Student: The target is an ABC-type transport auxiliary lipoprotein component domain-containing protein, and the site spans several strands and nearby loops.

Target sequence: MSQRLRTTLAPALLCLCAVLAGCRSAPVHYHTLTPLLGGTARSVQPGANLVIERFTVPPQVDRAQIVVRQGNNGLAILETEWWGASLADELQSALVDQLNQHPINAGRASLRVDVQRFDLVPGRYALIDVKWRLRTGRADDDTRMQVSCQSVLQTPSGDSVEELVQAQQGNVEKIALMISASGSGKCPS

Starting minibinder: PPDPPKTDAEFAEQFQRDRRAAIERLPRSPSGGMSKEQDEREDALYDRLFDEAGREVARRRARAA

Backbone model:
Amino acid sequence: MSQRLRTTLAPALLCLCAVLAGCRSAPVHYHTLTPLLGGTARSVQPGANLVIERFTVPPQVDRAQIVVRQGNNGLAILETEWWGASLADELQSALVDQLNQHPINAGRASLRVDVQRFDLVPGRYALIDVKWRLRTGRADDDTRMQVSCQSVLQTPSGDSVEELVQAQQGNVEKIALMISASGSGKCPS
Amino acid sequence: PPDPPKTDAEFAEQFQRDRRAAIERLPRSPSGGMSKEQDEREDALYDRLFDEAGREVARRRARAA
């Protein structure tokens, strides 16, 4: 066996090991809008009297990666900061969790939610703008009420994704309280 | 076929779950949202389902009394 063959094999092996080592991806950090301390490990299912008719979010943010605002007109899709599911699923689960804790006082309830804006602005605020409509009725009476409202919530936040997510969690709780309070047929102020 | 619900409340819950599951299987509208006419048709469907659920529970309670 010539020394040239052994010498050639050693550099080729080192190159192969370097290629394998270079294929590592950065760790992904997952975030949820359902607060751990405010909730439990219980199911995030709507109560028996509540049906979610529809839940939509803006297309620009309807993804698993967290999207933040960048300047006046920019969006940054964060490669390593993700929701636990799609944003629409995270928001719906978080809202249902809050409504289970702040229930709508009705025998039957049907809710439609259309999120108009979902902004995470590092170092400034988290904002949600949501149109929602609630139908309510008693279990044994065909009398019913309907209310259509718009809620805009803005909570100050620091620079980190964790702070932005926590600020949006607070906004979702406030929306749930507004929806729960609207069983009287009036939009909350 | 699955066993029927045991109570009126369990029946109403099953009815609502079945309607929710059927709605979730519908295709979503393309990007850019629904047309106004499609949105109004779906809203009318949900409105009818809301009233039908209430009427069915009331009928079952009346028969049980």
């Amino acid at each position: 066996m010539s020394q040239r063959l052994r010498t050639t094999l050693a550099p080729a092996l080192l190159c192969l090991c370097a290629v394998l080592a270079g294929c590592r991806s950065a760790p992904v950090h997952y975030h949820t809008l359902t607060p751990l301390l405010g909730g439990t490990a219980r199911s995030v299912q709507p109560g028996a009297n509540l049906v979610i008719e529809r839940f939509t979010v803006p297309p620009q943010v309807d993804r698993a990666q967290i999207v933040v605002r960048q300047g006046n007109n920019g969006l940054a899709i964060l490669e390593t900061e993700w929701w636990g599911a799609s944003l629409a699923d995270e928001l719906q689960s978080a809202l249902v969790d809050q409504l289970n804790q702040h229930p709508i006082n009705a025998g039957r309830a049907s809710l439609r939610v259309d999120v108009q804006r979902f902004d995470l602005v590092p170092g400034r605020y988290a904002l949600i703008d949501v149109k929602w409509r609630l139908r309510t009725g008693r279990a044994d009476d065909d009398t019913r009420m309907q209310v259509s409202c718009q809620s805009v919530l803005q909570t100050p936040s620091g620079d980190s994704v964790e702070e932005l997510v926590q600020a949006q969690q607070g906004n979702v709780e406030k929306i749930a309280l507004m929806i729960s309070a609207s069983g009287s047929g009036k939009c909350p102020s | 076929p699955p066993d029927p619900p045991k109570t009126d409340a369990e029946f109403a819950e099953q009815f609502q779950r079945d309607r929710r599951a059927a709605i979730e299987r519908l295709p979503r509208s393309p990007s850019g949202g629904m047309s106004k006419e499609q949105d109004e048709r779906e809203d009318a469907l949900y409105d009818r389902l809301f009233d039908e659920a209430g009427r069915e529970v009331a009928r079952r309670r009346a028969r049980a009394a």

What are the comparisons based on?

Tutor: Every structure and outcome is computed, and none is measured. The binder has two helices joined by a loop, and it begins without a reliable placement on the target. Each variant is made from, and compared with, the incumbent, the best design so far.

Student: What about aspartate 39 to lysine and aspartate 43 to asparagine, in helix 2?

Tutor: That ranks lower. Neither design docks convincingly, so contacts cannot explain it.

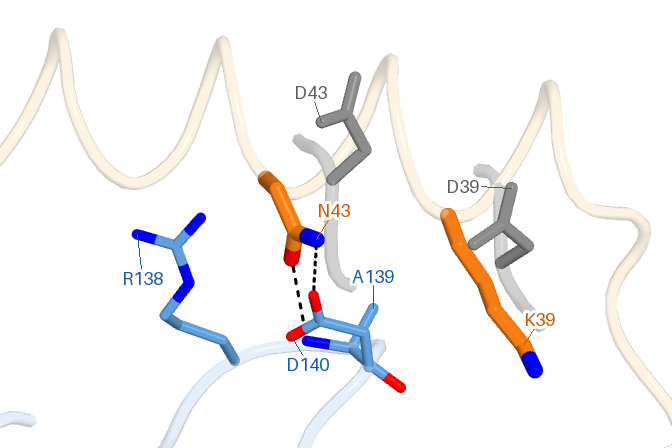
Aspartate 39 to lysine and aspartate 43 to asparagine, with the old binder overlaid on the new pose, old side chains gray, new ones orange, and target Arg138, Ala139 and Asp140 blue. Each close-up shows one of several predicted models, with close polar atoms joined by dashes; the text goes by what most predictions agree on, which may be fewer bonds.

Student: Arginine 19 to leucine in helix 1, with glycine 32 to glutamine in the loop?

Tutor: This ranks far higher and becomes the incumbent. The binder now docks, with Leu19 against target Val51 and Gln32 against target Pro59. Leucine plausibly suits the hydrophobic valine better than charged arginine does, but either replacement could be responsible.

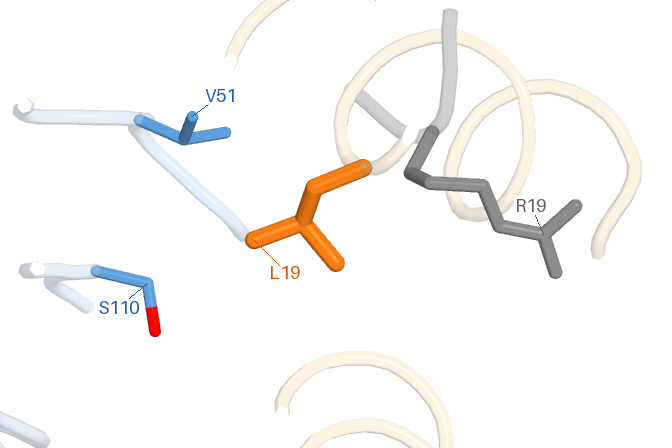
Arginine 19 to leucine near target Val51 and Ser110, with the old binder overlaid on the new pose.

Student: Arginine 20 to methionine in helix 1, and methionine 34 to glutamate in the loop?

Tutor: They are predicted to weaken binding greatly, and the placement becomes uncertain. Beforehand, Arg20 only grazes target Leu50 and Val51, and Met34 target Arg54 and Arg112. Such light contacts leave the drop unexplained.

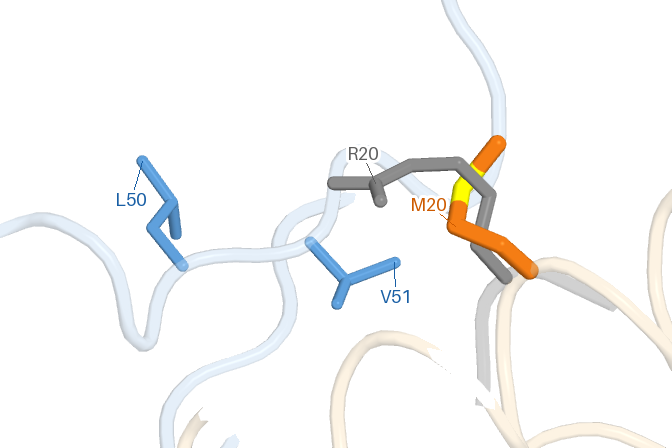
Arginine 20 to methionine, with target Leu50 and Val51.

Student: Glutamate 42 to asparagine and aspartate 47 to glutamate, in helix 2?

Tutor: The variant ranks worse. Glu42 forms salt bridges with target Arg54 and Arg112, whereas neutral Asn42 finds no lasting partner. Asp47 bridges target Arg135 and Arg144, while the longer Glu47 keeps the Arg144 bridge but merely rests against Arg135. Lost charge pairing is the likely cost.

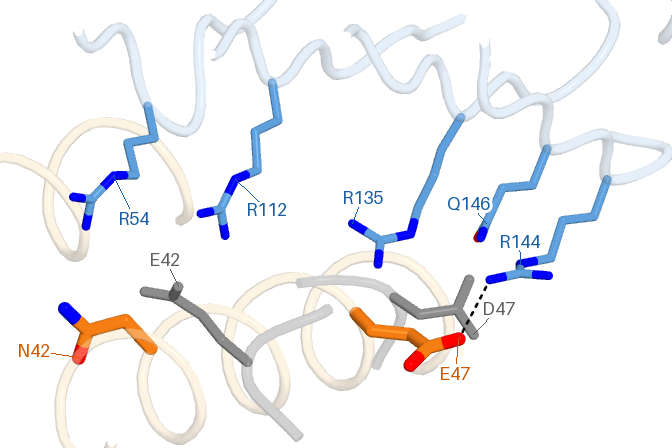
Glutamate 42 to asparagine and aspartate 47 to glutamate, with target Arg54, Arg112, Arg135 and Arg144.

Student: Serine 31 to glutamine in the loop, and phenylalanine 50 to glycine in helix 2?

Tutor: This is expected to be a much weaker binder, with no dependable pose. Ser31 only brushes the target, but Phe50 nestles among target Arg108, Ala109, Ser110, Arg135, Thr136 and Arg144. Glycine probably empties that pocket and may loosen the helix.

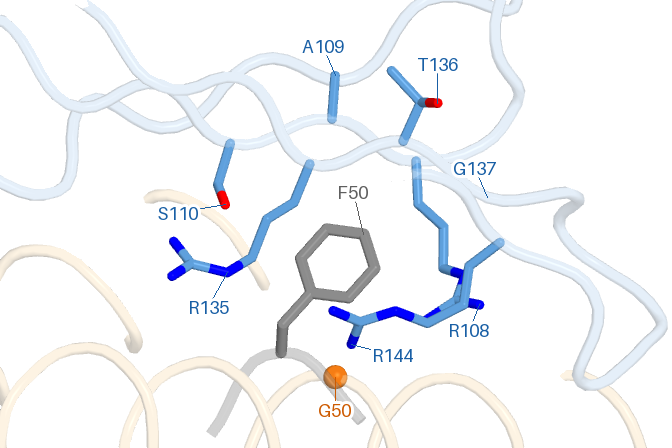
Phenylalanine 50 to glycine, overlaid on the earlier pose, with target Arg108, Arg135 and Arg144.

Student: Glutamine 32 to serine, methionine 34 to asparagine and phenylalanine 50 to tyrosine?

Tutor: Together they rank far lower, and docking is unreliable. Tyrosine's hydroxyl may fit poorly where Phe50 sits, though the loop replacements, including that of Gln32 beside target Pro59, could also matter.

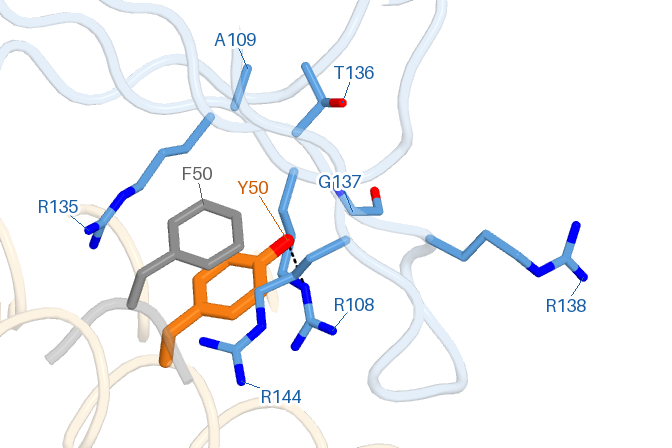
Phenylalanine 50 to tyrosine, with target Arg108, Arg135 and Thr136.

Student: Aspartate 39 to glutamate and glutamate 42 to arginine?

Tutor: That is far inferior by the score, without a settled pose. In the incumbent, Asp39 pairs with target Arg112 and Arg133, and Glu42 with Arg54 and Arg112. An arginine facing those positive charges would probably be repelled.

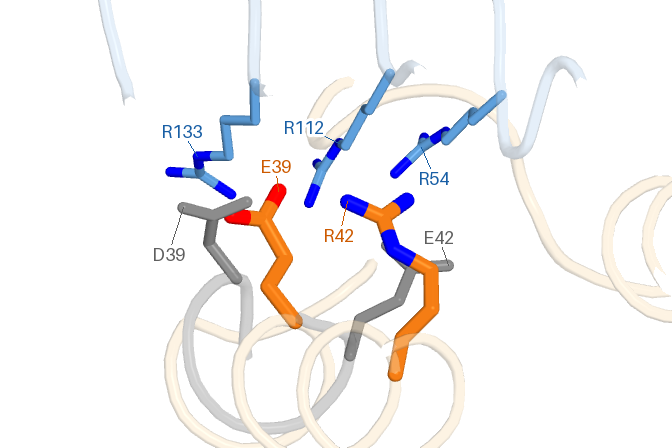
Aspartate 39 to glutamate and glutamate 42 to arginine, overlaid on the earlier pose, with target Arg54, Arg112 and Arg133.

Student: Glutamine 16 to tyrosine in helix 1, with glutamine 32 to methionine?

Tutor: It ranks about level, so the incumbent stays. The pose shifts: where Gln16 touches target Val51, Tyr16 hydrogen-bonds to the backbone of target Arg108 and Gly137. Met32 gives up the contact with target Pro59, so gains and losses may cancel.

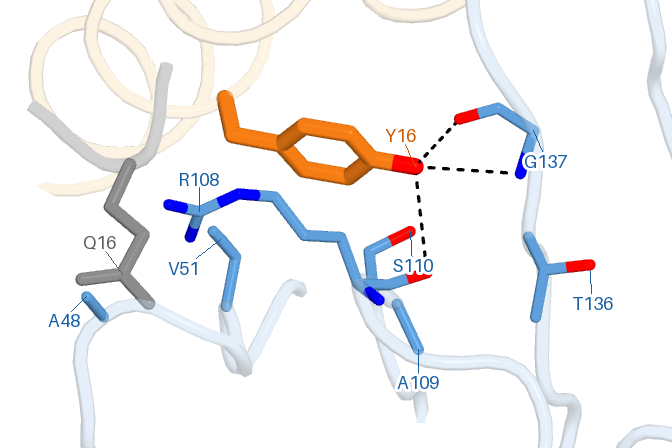
Glutamine 16 to tyrosine, with target Val51, Arg108 and Gly137.

Student: Glutamine 16 to alanine and glutamate 42 to arginine?

Tutor: The pair ranks far worse and cannot be placed reliably. Both variants carrying Arg42 fall steeply, which suggests that charge reversal beside target Arg54 and Arg112 matters more than trimming Gln16 beside target Val51.

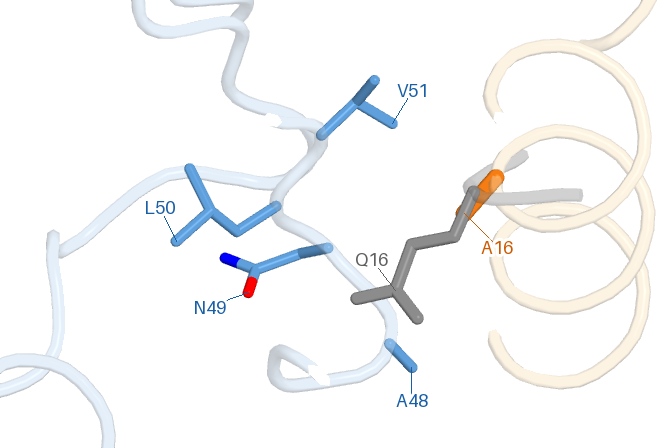
Glutamine 16 to alanine, with target Asn49 and Val51.

Student: Leucine 19 to valine, arginine 20 to histidine and phenylalanine 50 to leucine?

Tutor: These are predicted to weaken binding sharply, leaving no clear pose. The smaller Val19 may fall short of target Val51, and Leu50 may underfill the pocket, but the effects cannot be separated.

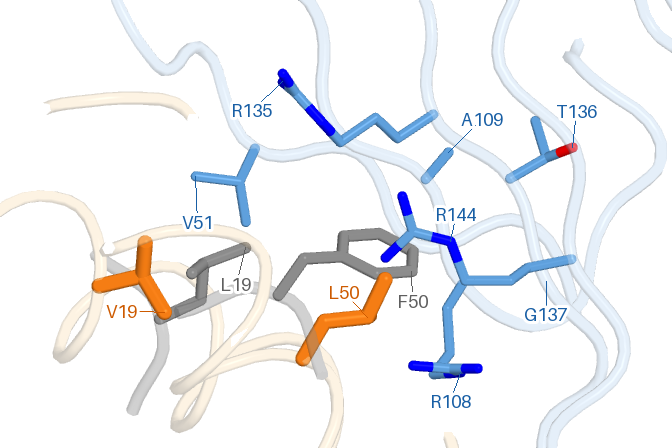
Leucine 19 to valine and phenylalanine 50 to leucine, overlaid on the earlier pose, with target Val51, Arg108 and Arg135.

Student: Phenylalanine 15 to serine and arginine 20 to valine, in helix 1?

Tutor: The rank is essentially unchanged, and neither is kept. Ser15 hydrogen-bonds to target Arg108 where Phe15 leans on it, and Val20 meets target Val51. Both positions seem to tolerate different chemistry.

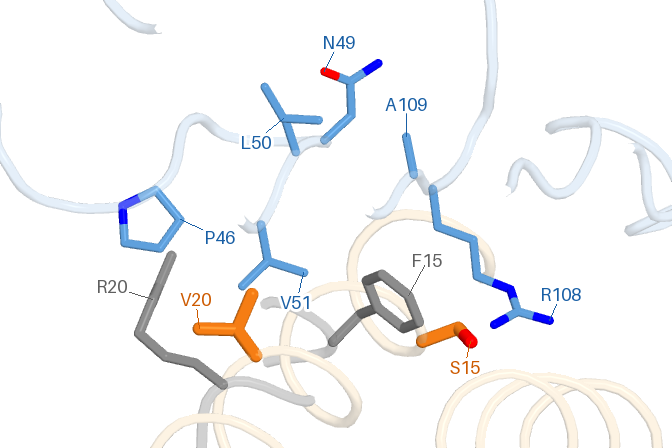
Phenylalanine 15 to serine and arginine 20 to valine, with target Val51 and Arg108.

Student: Proline 30 to aspartate in the loop, and phenylalanine 50 to isoleucine?

Tutor: It ranks far lower, and its position is uncertain. The incumbent's Pro30 backbone hydrogen-bonds to target Arg54. Losing proline may slacken that loop, while branched isoleucine may poorly mimic a flat ring.

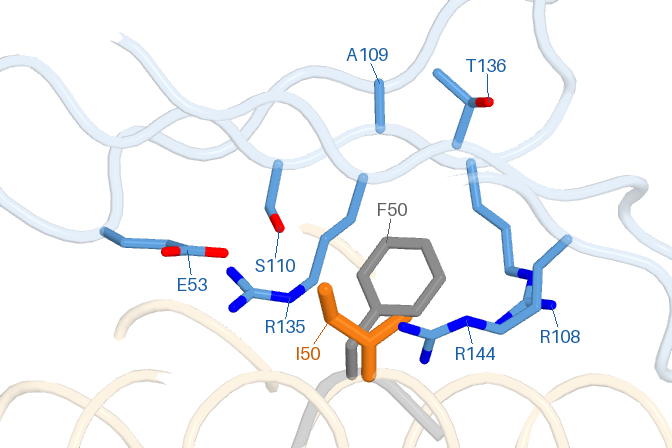
Phenylalanine 50 to isoleucine, overlaid on the earlier pose, with target Arg108, Ser110 and Arg135.

Student: Glutamine 16 to alanine, with arginine 63 to alanine in helix 2?

Tutor: This is expected to be a stronger binder and becomes the incumbent. Ala16 sits against target Asn49 instead of Val51, while binder Arg20 now lies against Val51 and hydrogen-bonds to the target's Leu50 backbone. A smaller side chain may let helix 1 settle. Position 63 makes no persistent contact either way, though removing its positive charge could help.

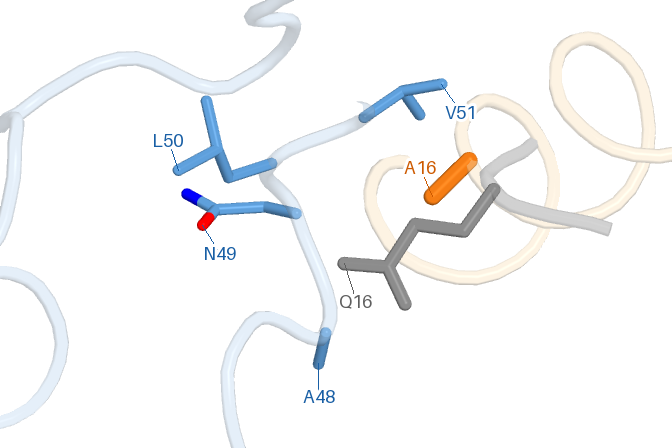
Glutamine 16 to alanine, with target Asn49, Leu50 and Val51.

Student: Tyrosine 46 to tryptophan and phenylalanine 50 to tryptophan, in helix 2?

Tutor: That ranks far worse. Trp46 still touches target Glu53 but lacks Tyr46's hydrogen bond to its backbone. Trp50 trades target Ser110 for Gly137, and binder Asp43 loses its bonds to target Arg135 while gaining a bridge to Arg112. The bulkier rings seem to disturb the surrounding polar network.

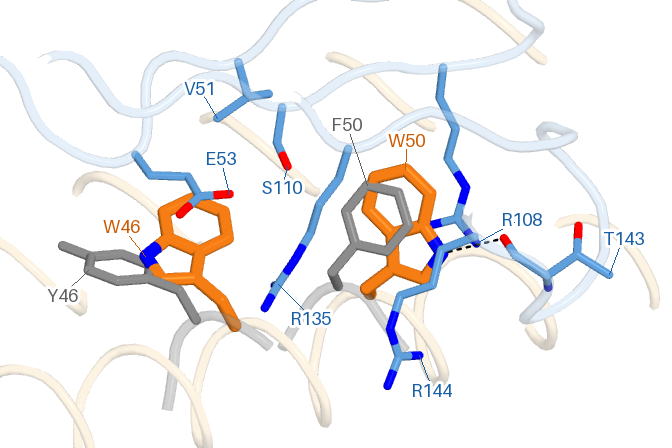
Tyrosine 46 and phenylalanine 50 each to tryptophan, with target Glu53, Ser110 and Arg135.

Student: Alanine 12 to lysine and phenylalanine 15 to aspartate in helix 1, with glycine 54 to threonine in helix 2?

Tutor: The variant is far inferior by the score and lacks a trustworthy pose. Ala12 skims target Asn49 and Gly107, and Gly54 target Arg108, so larger residues might crowd them. Losing Phe15's ring seems insufficient as an explanation, since the Ser15 variant holds level.

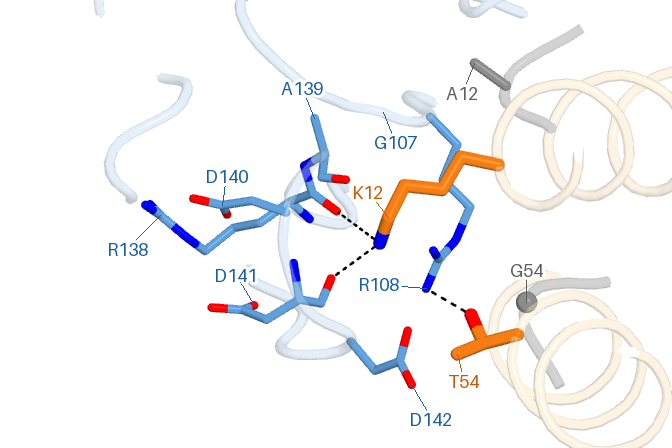
Alanine 12 to lysine and glycine 54 to threonine, with target Gly107, Arg108 and Asp140.

Student: Alanine 12 to asparagine, aspartate 18 to glutamate and glutamine 32 to proline?

Tutor: This ranks higher, and all three are kept. Asn12 rests on target Gly107, and binder Phe11 and Arg61 gain contacts with target Asp140. Position 18, in helix 1, still has no steady partner. Pro32 loses Gln32's hydrogen bond to the target's Val57 backbone and only grazes Pro59, but may stiffen the loop. No single replacement can take the credit.

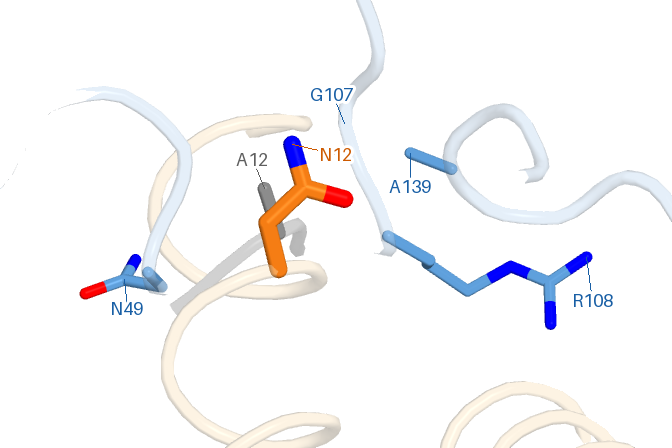
Alanine 12 to asparagine, with target Asn49, Gly107 and Ala139.

Student: Which design is best overall?

Tutor: That last variant, which ranks far above the start. It carries Asn12, Ala16, Glu18, Leu19, Pro32 and Ala63, and its interface is confidently predicted.

Its sequence: PPDPPKTDAEFNEQFARELRAAIERLPRSPSPGMSKEQDEREDALYDRLFDEAGREVARRRAAAA

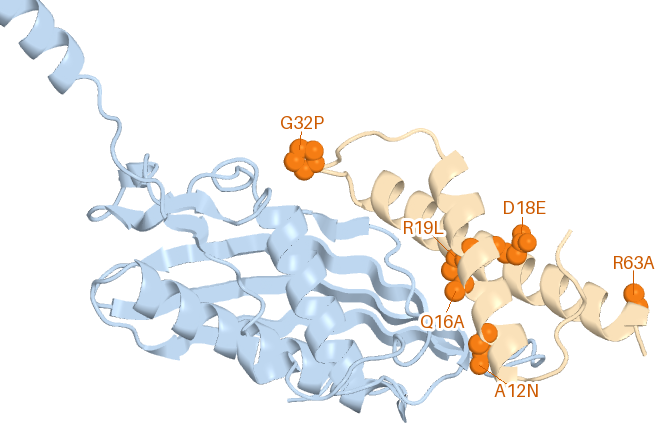
The final complex, with the target pale blue, the binder pale orange and side chains that differ from the start as orange spheres.

Student: So what does this target want from a binder?

Tutor: The predictions favor an acidic helix 2, with Asp39, Glu42, Asp43, Asp47 and Asp51 facing target Arg54, Arg112, Arg133, Arg135 and Arg144. They also favor phenylalanine at 50 to fill the pocket, and tyrosine at 46 to bond with the target's Glu53 backbone. On helix 1, they favor hydrophobic Leu19 against target Val51 and small Ala16 by target Asn49.

Because the replacements come in groups, these preferences are inferences. The predictions argue against neutralizing or reversing the interface acids, enlarging both aromatic rings on helix 2, or replacing Phe50, since every variant without it ranks far lower.